# A nanobody against the DUF4412 domain-containing protein of Telmatospirillum siberiense

The nanobody covers a surface of the Telmatospirillum siberiense DUF4412 domain-containing protein where strands rich in aliphatic and aromatic side chains meet acidic loops.

Target sequence: MGPVGKVLKVSAMIAGLAAFAWSVPGAAEDLGPPGSGRIDFNIVRQGDVIGHYHSDFLTRSDRVLEVRTNVSAKVSIGPVRIYDFSHSAVETWRDGLLVGLVSETNDDGTIHRLRAEPIGQTLSILVDGKSETTRADAVPSSLWHRRMLDGARPIFDIEDGELFQTQTRCESPFPPPSPMPSVCEITGSLVRTLRFDPQGVLIEVSFPVEDGSKVTYRPN

Starting nanobody: QVQLVESGGGLVQAGGSLRLSCAASGRGLSVHFMGWFRQAPGKEREFVAVVQRDNGKKDYAHSVKGRFTISRDNAKNTVYLQMNSLKPEDTAVYYCAVFNGEKYLQISFYWGQGTQVTVSS

This is the structural model for those sequences.
Amino acid sequence: MGPVGKVLKVSAMIAGLAAFAWSVPGAAEDLGPPGSGRIDFNIVRQGDVIGHYHSDFLTRSDRVLEVRTNVSAKVSIGPVRIYDFSHSAVETWRDGLLVGLVSETNDDGTIHRLRAEPIGQTLSILVDGKSETTRADAVPSSLWHRRMLDGARPIFDIEDGELFQTQTRCESPFPPPSPMPSVCEITGSLVRTLRFDPQGVLIEVSFPVEDGSKVTYRPN
Amino acid sequence: QVQLVESGGGLVQAGGSLRLSCAASGRGLSVHFMGWFRQAPGKEREFVAVVQRDNGKKDYAHSVKGRFTISRDNAKNTVYLQMNSLKPEDTAVYYCAVFNGEKYLQISFYWGQGTQVTVSS
Repeated sequence: MGPVGKVLKVSAMIAGLAAFAWSVPGAAEDLGPPGSGRIDFNIVRQGDVIGHYHSDFLTRSDRVLEVRTNVSAKVSIGPVRIYDFSHSAVETWRDGLLVGLVSETNDDGTIHRLRAEPIGQTLSILVDGKSETTRADAVPSSLWHRRMLDGARPIFDIEDGELFQTQTRCESPFPPPSPMPSVCEITGSLVRTLRFDPQGVLIEVSFPVEDGSKVTYRPN
Repeated sequence: QVQLVESGGGLVQAGGSLRLSCAASGRGLSVHFMGWFRQAPGKEREFVAVVQRDNGKKDYAHSVKGRFTISRDNAKNTVYLQMNSLKPEDTAVYYCAVFNGEKYLQISFYWGQGTQVTVSS
């Protein structure tokens, strides 16, 4: 049984095709929306639920995905509210590219209103009356989508429009031949650890805070 | 990186007074809220009082309202707790706390080592 007949017909072509099959792009599916059509996380700090993160995913057509996100977090010391956060956003994606974004954020009294839309061959980001432009393929820091993971495009803050300077490293502890990352770490001016189930659906986000504790988004 | 040093605890008879103080220090310290908690033997740590930096607003646990007064010296990053009309139920270790809140859920809590207050009948 010569290696030429088996290797040339099977392993060389099939190995390439297998890798290609796992990485073949599609429109909205390449972004990685959950099959359930929703993400529903508690926000937890030191064992306490301090908030909620909720996204609904609506496929409007074959190529158009709408994502509606609401986030709230509140921390109290006794009867006193010491931190109060709210955020809402509507993302519209066409063919894996952002074609519309509106967000409103109240970060403990600091308010941001953001709109992003393509204009020509750029993405226009209007925040609090000030407009900036960036590459048309820039993506928001909304965490659910895979476009944040490949290092190929700018990431902007979904709250205030600031471009992040980041590096992303992913690993897959799932047994081969799974091509899906199980953990990705974003570092730099945005620090997040993202965990995924075997289907590539986001199931946890975490990040450290200065006192050594950790904030975690996770299912109820 | 943040250091909190309490002082002023001790033994006092019921009806008496004590004044606790706590100095906060550390690089990059933001001190939006300073407060006091206490923990009696066999019980969980409970809120006593808090004061805000910017507006000076004070809040108290119901059990200490009218008897305890919190204050702060922003220049020294120091918080005080004046405890009057002390009761045996006030016996506890008293902890100073500093709370920082920054953009996007960067919420930090720092605790002192505690100072013992014992109120005898």

Numbering is sequential along each chain, not by an antibody scheme. All structures and effects on binding are computed, and none is measured.

In the binder's CDR3, Leu105 sits against target Ile43, Tyr83, Phe207 and Tyr217, while Phe109 meets target Arg45, Val75, Ile77 and Ile82. CDR1, CDR2 and framework residues lie along target Ile77 to Ile82. Each design applies swaps to the baseline, the best nanobody so far.

## 1. Positions 99, 102, 109 and 110

Together, p.Phe99Trp, p.Glu102Lys, p.Phe109Asn and p.Tyr110Thr are predicted to weaken binding. Trp99 keeps its predecessor's contacts, and Lys102 turns a like-charge pairing with target Glu210 into a salt bridge. However, Asn109 trades packing against target Val75, Ile77 and Ile82 for a hydrogen bond to Arg45, and Thr110 leaves target Asp211. The lost packing may outweigh the polar gains.

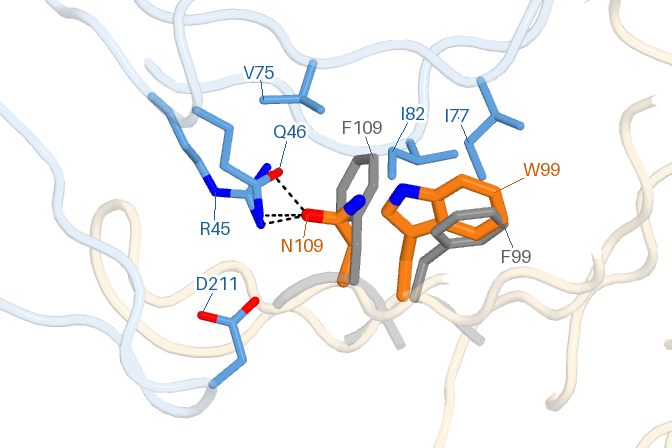
Swaps p.Phe109Asn and p.Phe99Trp, with old side chains gray and new ones orange, beside target Arg45, Ile77 and Ile82 in blue. In every panel, a dashed line is a polar contact in that particular model; the text counts only contacts that most of the models share.

## 2. Positions 99, 104, 107 and 108

With p.Phe99Trp, p.Tyr104Trp, p.Ile107Val and p.Ser108Gly, predicted affinity falls sharply. In the baseline, Tyr104 touches target Glu159 and Ser108 touches target Asp211. Glycine might loosen CDR3, but this design cannot be placed reliably, so contacts offer no explanation.

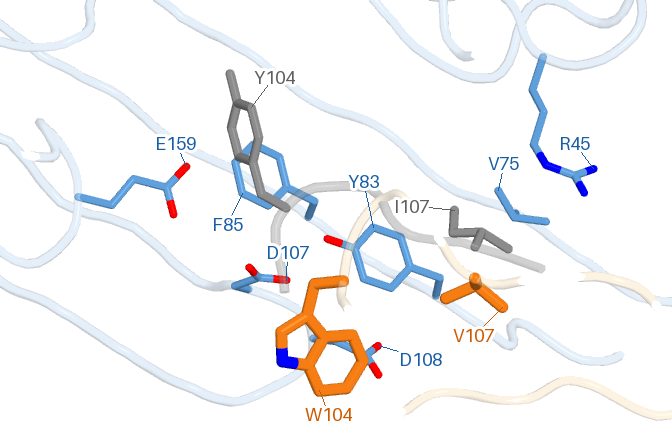
Swaps p.Tyr104Trp and p.Ile107Val, overlaid on the baseline pose, near target Arg45, Tyr83 and Glu159.

## 3. Positions 33 and 99

The design carrying p.Phe33Arg and p.Phe99Arg ranks far worse. The original rings cover target Ile77, Val80 and Ile82 between them. Both arginines form salt bridges with target Asp108, but the pose shifts and binder Phe47 leaves target Ile77, Gly78 and Pro79. The added charges plausibly draw the nanobody out of its hydrophobic fit.

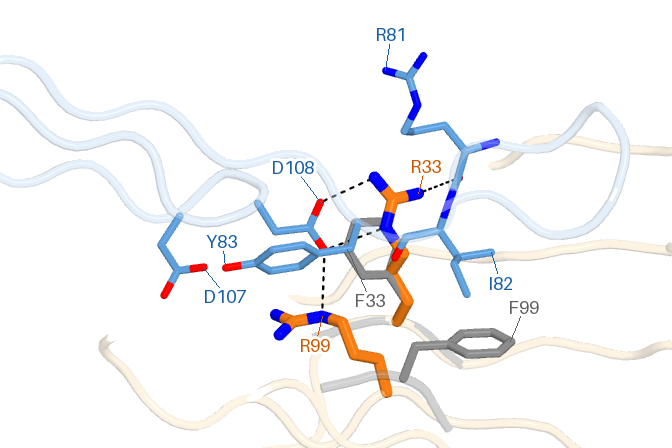
Swaps p.Phe33Arg and p.Phe99Arg near target Ile82, Tyr83 and Asp108, with the old binder overlaid on the new pose.

## 4. Positions 33, 104, 107 and 109

Combining p.Phe33Ile, p.Tyr104Gly, p.Ile107Val and p.Phe109Ile leaves predicted affinity about level, and the baseline stays. Ile33 still reaches target Ile82, Val107 target Val75 and Tyr83, and Ile109 target Arg45, Ile77 and Ile82. Gly104 loses target Glu159 but retains the backbone hydrogen bond to target Asp107. Smaller residues seem tolerable here, perhaps because the backbone bonds and much of the nonpolar contact survive.

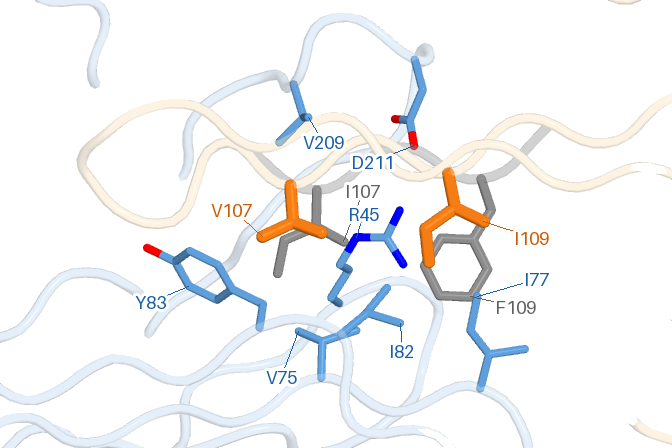
Swaps p.Ile107Val and p.Phe109Ile among target Arg45, Val75, Ile77 and Tyr83.

## 5. Positions 50, 102, 103 and 107

The set p.Val50Ile, p.Glu102Arg, p.Lys103Asn and p.Ile107Tyr scores far below the baseline. No dependable pose emerges. Asparagine cannot reproduce the salt bridge from Lys103 to target Asp160, and tyrosine may crowd the space Ile107 fills by target Val75 and Tyr83.

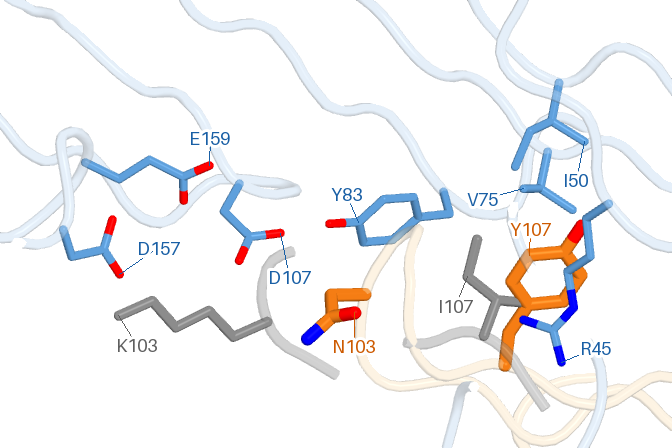
Swaps p.Ile107Tyr and p.Lys103Asn with target Val75, Tyr83 and Asp107.

## 6. Positions 52 and 105

After p.Gln52Met and p.Leu105Trp, predicted affinity is much lower. The binding geometry is uncertain. Gln52 only grazes target Val80, whereas Leu105 nestles among the target's aromatic rings, making the bulk of tryptophan the likelier cause.

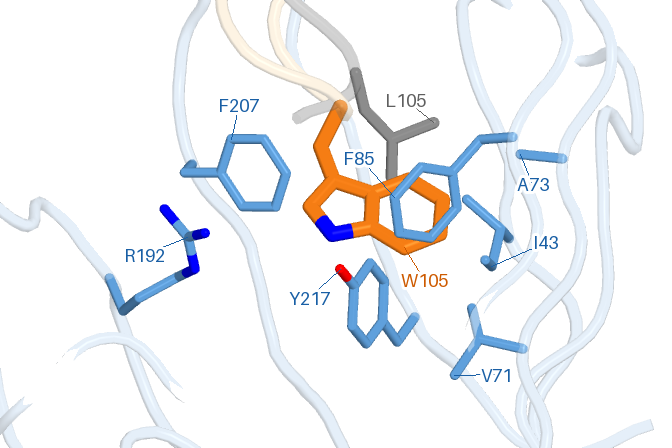
Swap p.Leu105Trp with target Ile43, Phe207 and Tyr217.

## 7. Positions 105 and 110

Pairing p.Leu105Gln with p.Tyr110His is predicted to weaken binding greatly. The complex is not modelled with confidence. Glutamine would put a polar amide in leucine's largely hydrophobic pocket, probably at a cost, although replacing Tyr110 against target Asp211 may also contribute.

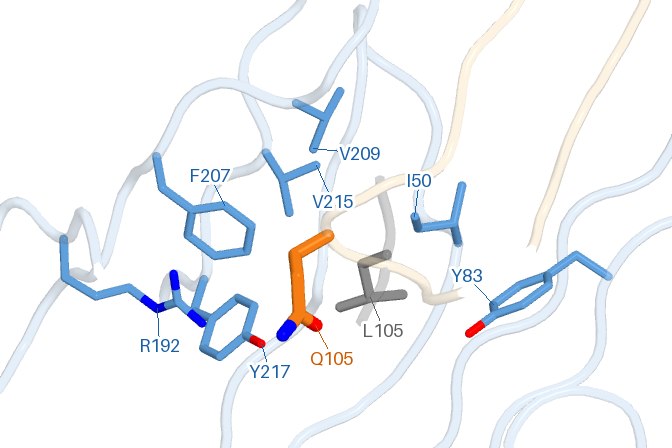
Swap p.Leu105Gln beside target Tyr83, Phe207 and Tyr217.

## 8. Positions 108 and 109

With p.Ser108Tyr and p.Phe109Ile, the design ranks worse. Tyr108 adds contact with target Glu210, but Ile109 packs only against target Ile77, and binder Ile107 loses its backbone hydrogen bond to target Arg45. Since Ile109 packs more fully in design 4, the tyrosine may be displacing the loop.

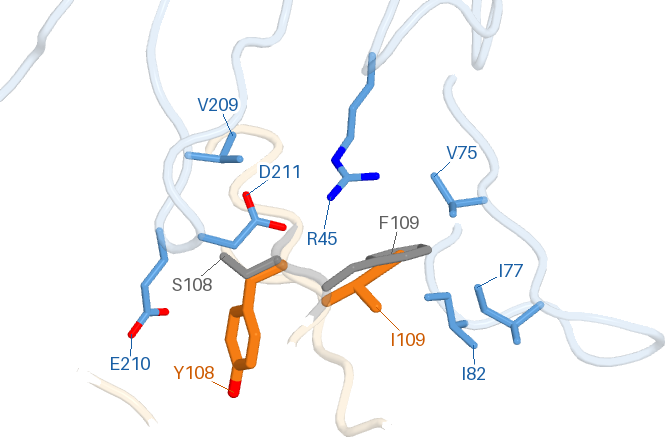
Swaps p.Phe109Ile and p.Ser108Tyr near target Arg45, Ile77, Glu210 and Asp211.

## 9. Positions 104 and 110

The swaps p.Tyr104Asn and p.Tyr110Arg lower predicted affinity. Asn104 merely brushes the target, where tyrosine rested on Glu159 and bonded through its backbone to Asp107. New hydrogen bonds appear, including one from Arg110 to the backbone of target Glu210, but binder Leu105 and Ile107 lose their backbone bonds to target Tyr83 and Arg45. The original bonding pattern appears to suit CDR3 better.

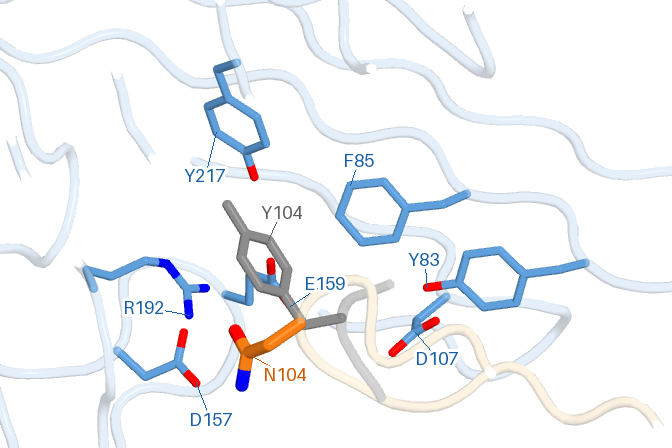
Swap p.Tyr104Asn with target Asp107, Asp157, Glu159 and Arg192.

## 10. Positions 59, 106, 108 and 109

When p.Asp59Leu, p.Gln106Leu, p.Ser108Arg and p.Phe109Leu come together, predicted affinity falls steeply. In the baseline, Asp59 lies on target Pro79 and Val80, and Gln106 on target Val209. Arginine at 108 might seem suited to nearby target Asp211, yet no trustworthy pose results and the cause remains open.

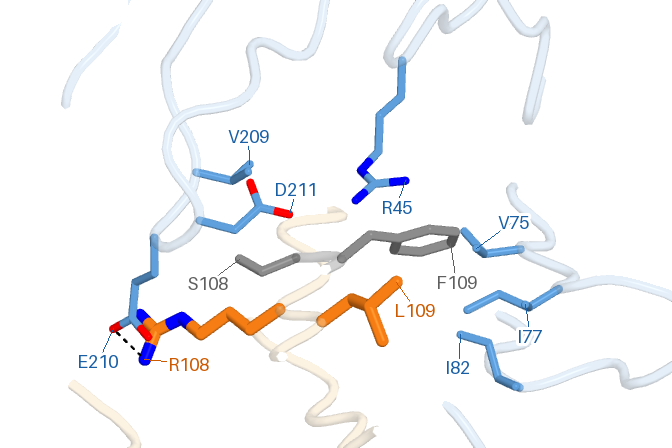
Swaps p.Phe109Leu and p.Ser108Arg beside target Ile77, Glu210 and Asp211.

## 11. Positions 52, 59, 105 and 106

A design with p.Gln52Phe, p.Asp59Trp, p.Leu105Tyr and p.Gln106Leu ranks far below the baseline. Its placement is unresolved. Tyrosine may overfill the leucine site by target Tyr83 and Phe207, though the accompanying swaps prevent a firm attribution.

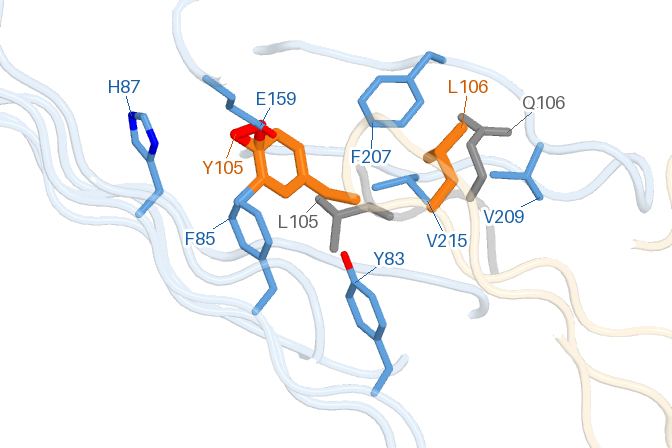
Swaps p.Leu105Tyr and p.Gln106Leu near target Tyr83, Phe207 and Val209.

## 12. Positions 50, 99, 102 and 108

Introducing p.Val50Ser, p.Phe99Val, p.Glu102Tyr and p.Ser108Tyr gives much lower predicted affinity. Val50 and Phe99 originally touch the target's hydrophobic stretch from Ile77 to Ile82, and Tyr108 recurs from design 8. Without a reliable structure, the responsible swap cannot be identified.

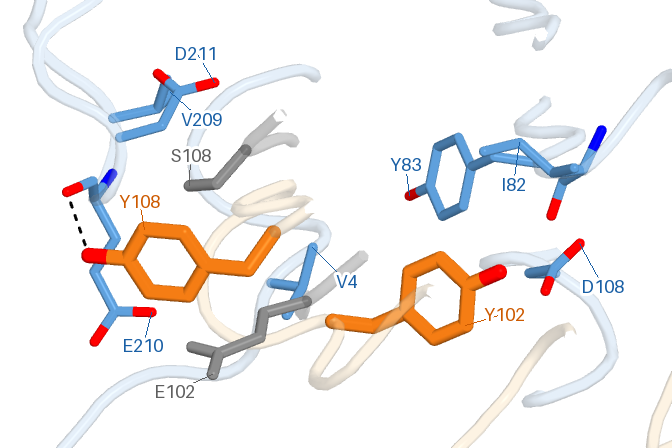
Swaps p.Ser108Tyr and p.Glu102Tyr with target Tyr83, Glu210 and Asp211.

## 13. Positions 105 and 109

The pair p.Leu105Ser and p.Phe109Asp scores far below the baseline. No convincing pose is found. Both swaps remove hydrophobic side chains that lie against the target's strands, and aspartate would bring negative charge near target Asp211. Either effect could account for the drop.

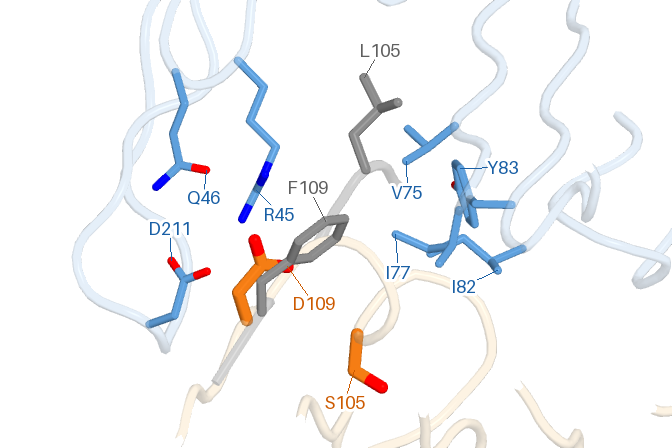
Swaps p.Leu105Ser and p.Phe109Asp, overlaid on the baseline pose, with target Ile77, Tyr83 and Asp211.

## 14. Positions 101 and 107

With p.Gly101Val and p.Ile107Val, predicted affinity rises, and both swaps enter the baseline. Gly101 has no persistent contact, whereas Val101 rests against target Tyr83. Val107 stops packing against target Arg45 but keeps its backbone bond there and its contact with target Val75 and Tyr83. Binder Gln106 also gains a hydrogen bond to the backbone of target Pro208. The added nonpolar contact at 101 is a plausible source of the gain, although neither swap is tested alone.

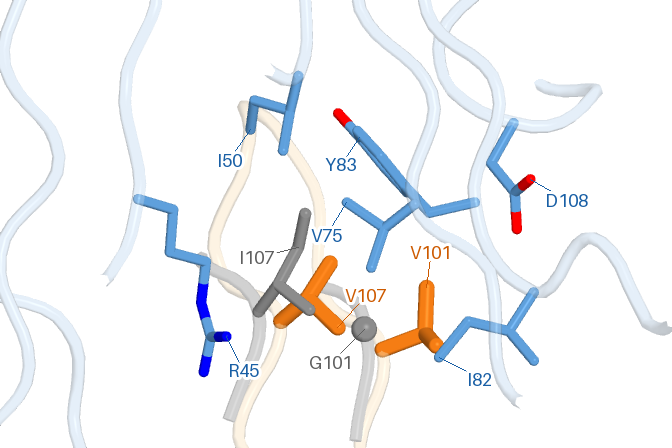
Swaps p.Ile107Val and p.Gly101Val near target Arg45, Val75 and Tyr83.

## 15. Positions 102 and 108

Adding p.Glu102Phe and p.Ser108Lys to the new baseline is predicted to weaken binding severely. The resulting pose is unreliable. Glu102 hardly reaches target Tyr83, while Ser108 sits against target Asp211. Lysine may be too long there despite its complementary charge, but an effect of phenylalanine cannot be excluded.

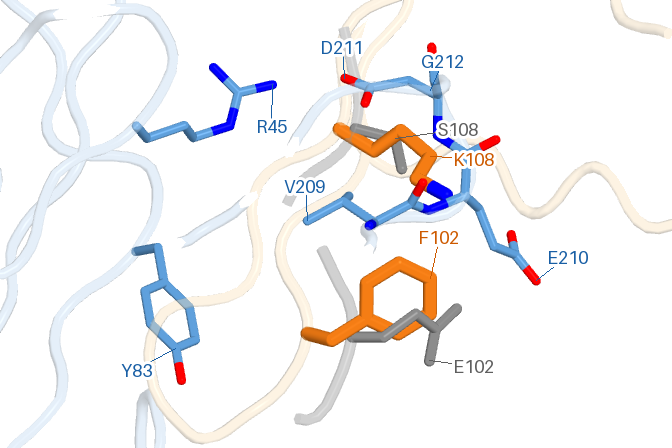
Swaps p.Ser108Lys and p.Glu102Phe, overlaid on the baseline pose, beside target Tyr83, Glu210 and Asp211.

## 16. Positions 32, 52, 99 and 109

The combination of p.His32Lys, p.Gln52Trp, p.Phe99Ala and p.Phe109Ile scores above the baseline and replaces it. Neither His32 nor Gln52 holds a lasting contact beforehand. Lys32 now forms a salt bridge with target Asp108 and a hydrogen bond to the backbone of target Ile82, and Trp52 covers target Val80.

Ala99 gives up most of phenylalanine's packing, but binder Phe33 gains target Ile77 and Val80, perhaps using the freed space. Binder Phe47 also reaches target Val80, which binder Val50 and Asp59 release. Ile109 loses target Val75 while keeping the position's other contacts. The benefit cannot be assigned to any single swap.

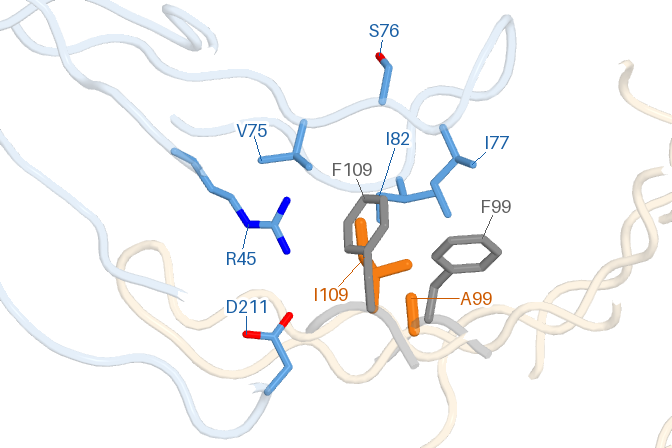
Swaps p.Phe109Ile and p.Phe99Ala with target Arg45, Ile77 and Ile82.

## The final design and the target's preferences

Design 16 is the best overall, with predicted affinity far above the start and a confidently modelled interface. It carries p.His32Lys, p.Gln52Trp, p.Phe99Ala, p.Gly101Val, p.Ile107Val and p.Phe109Ile.

Final nanobody: QVQLVESGGGLVQAGGSLRLSCAASGRGLSVKFMGWFRQAPGKEREFVAVVWRDNGKKDYAHSVKGRFTISRDNAKNTVYLQMNSLKPEDTAVYYCAVANVEKYLQVSIYWGQGTQVTVSS

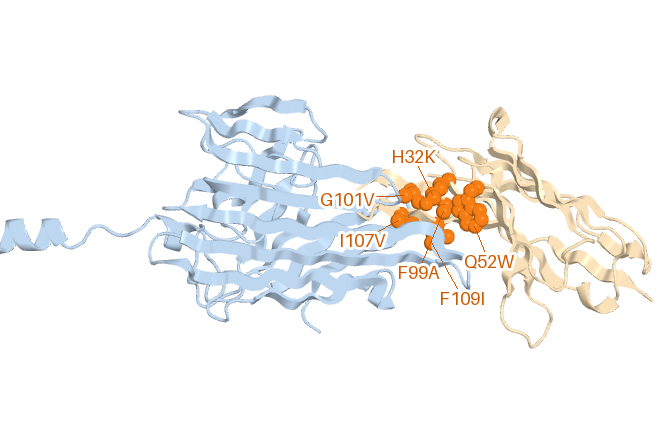
The final complex, with the target pale blue, the binder pale orange and side chains that differ from the start as orange spheres.

Because swaps always come in groups, the preferences at each position are inferences. The predictions favor a CDR3 with moderately sized hydrophobic side chains: leucine at 105 among target Ile43, Tyr83, Phe207 and Tyr217, valine at 101, valine or isoleucine at 107, and isoleucine or phenylalanine at 109. They also favor keeping the backbone hydrogen bonds from binder positions 104, 105, 107 and 109 to target Asp107, Tyr83, Arg45 and Asp211, respectively.

Outside CDR3, the favored design covers target Ile77 to Ile82 with aromatic residues at binder positions 33, 37, 47 and 52, and in that setting alanine suffices at 99. Positive charge appears useful where binder Lys32 reaches target Asp108 and binder Lys103 reaches target Asp157 and Asp160.

The predictions disfavor designs that make position 105 aromatic or polar, make 109 polar, put arginine at both 33 and 99, or replace binder Glu102 or Ser108. New salt bridges and hydrogen bonds appear worthwhile only when the hydrophobic packing and CDR3 backbone bonds stay in place.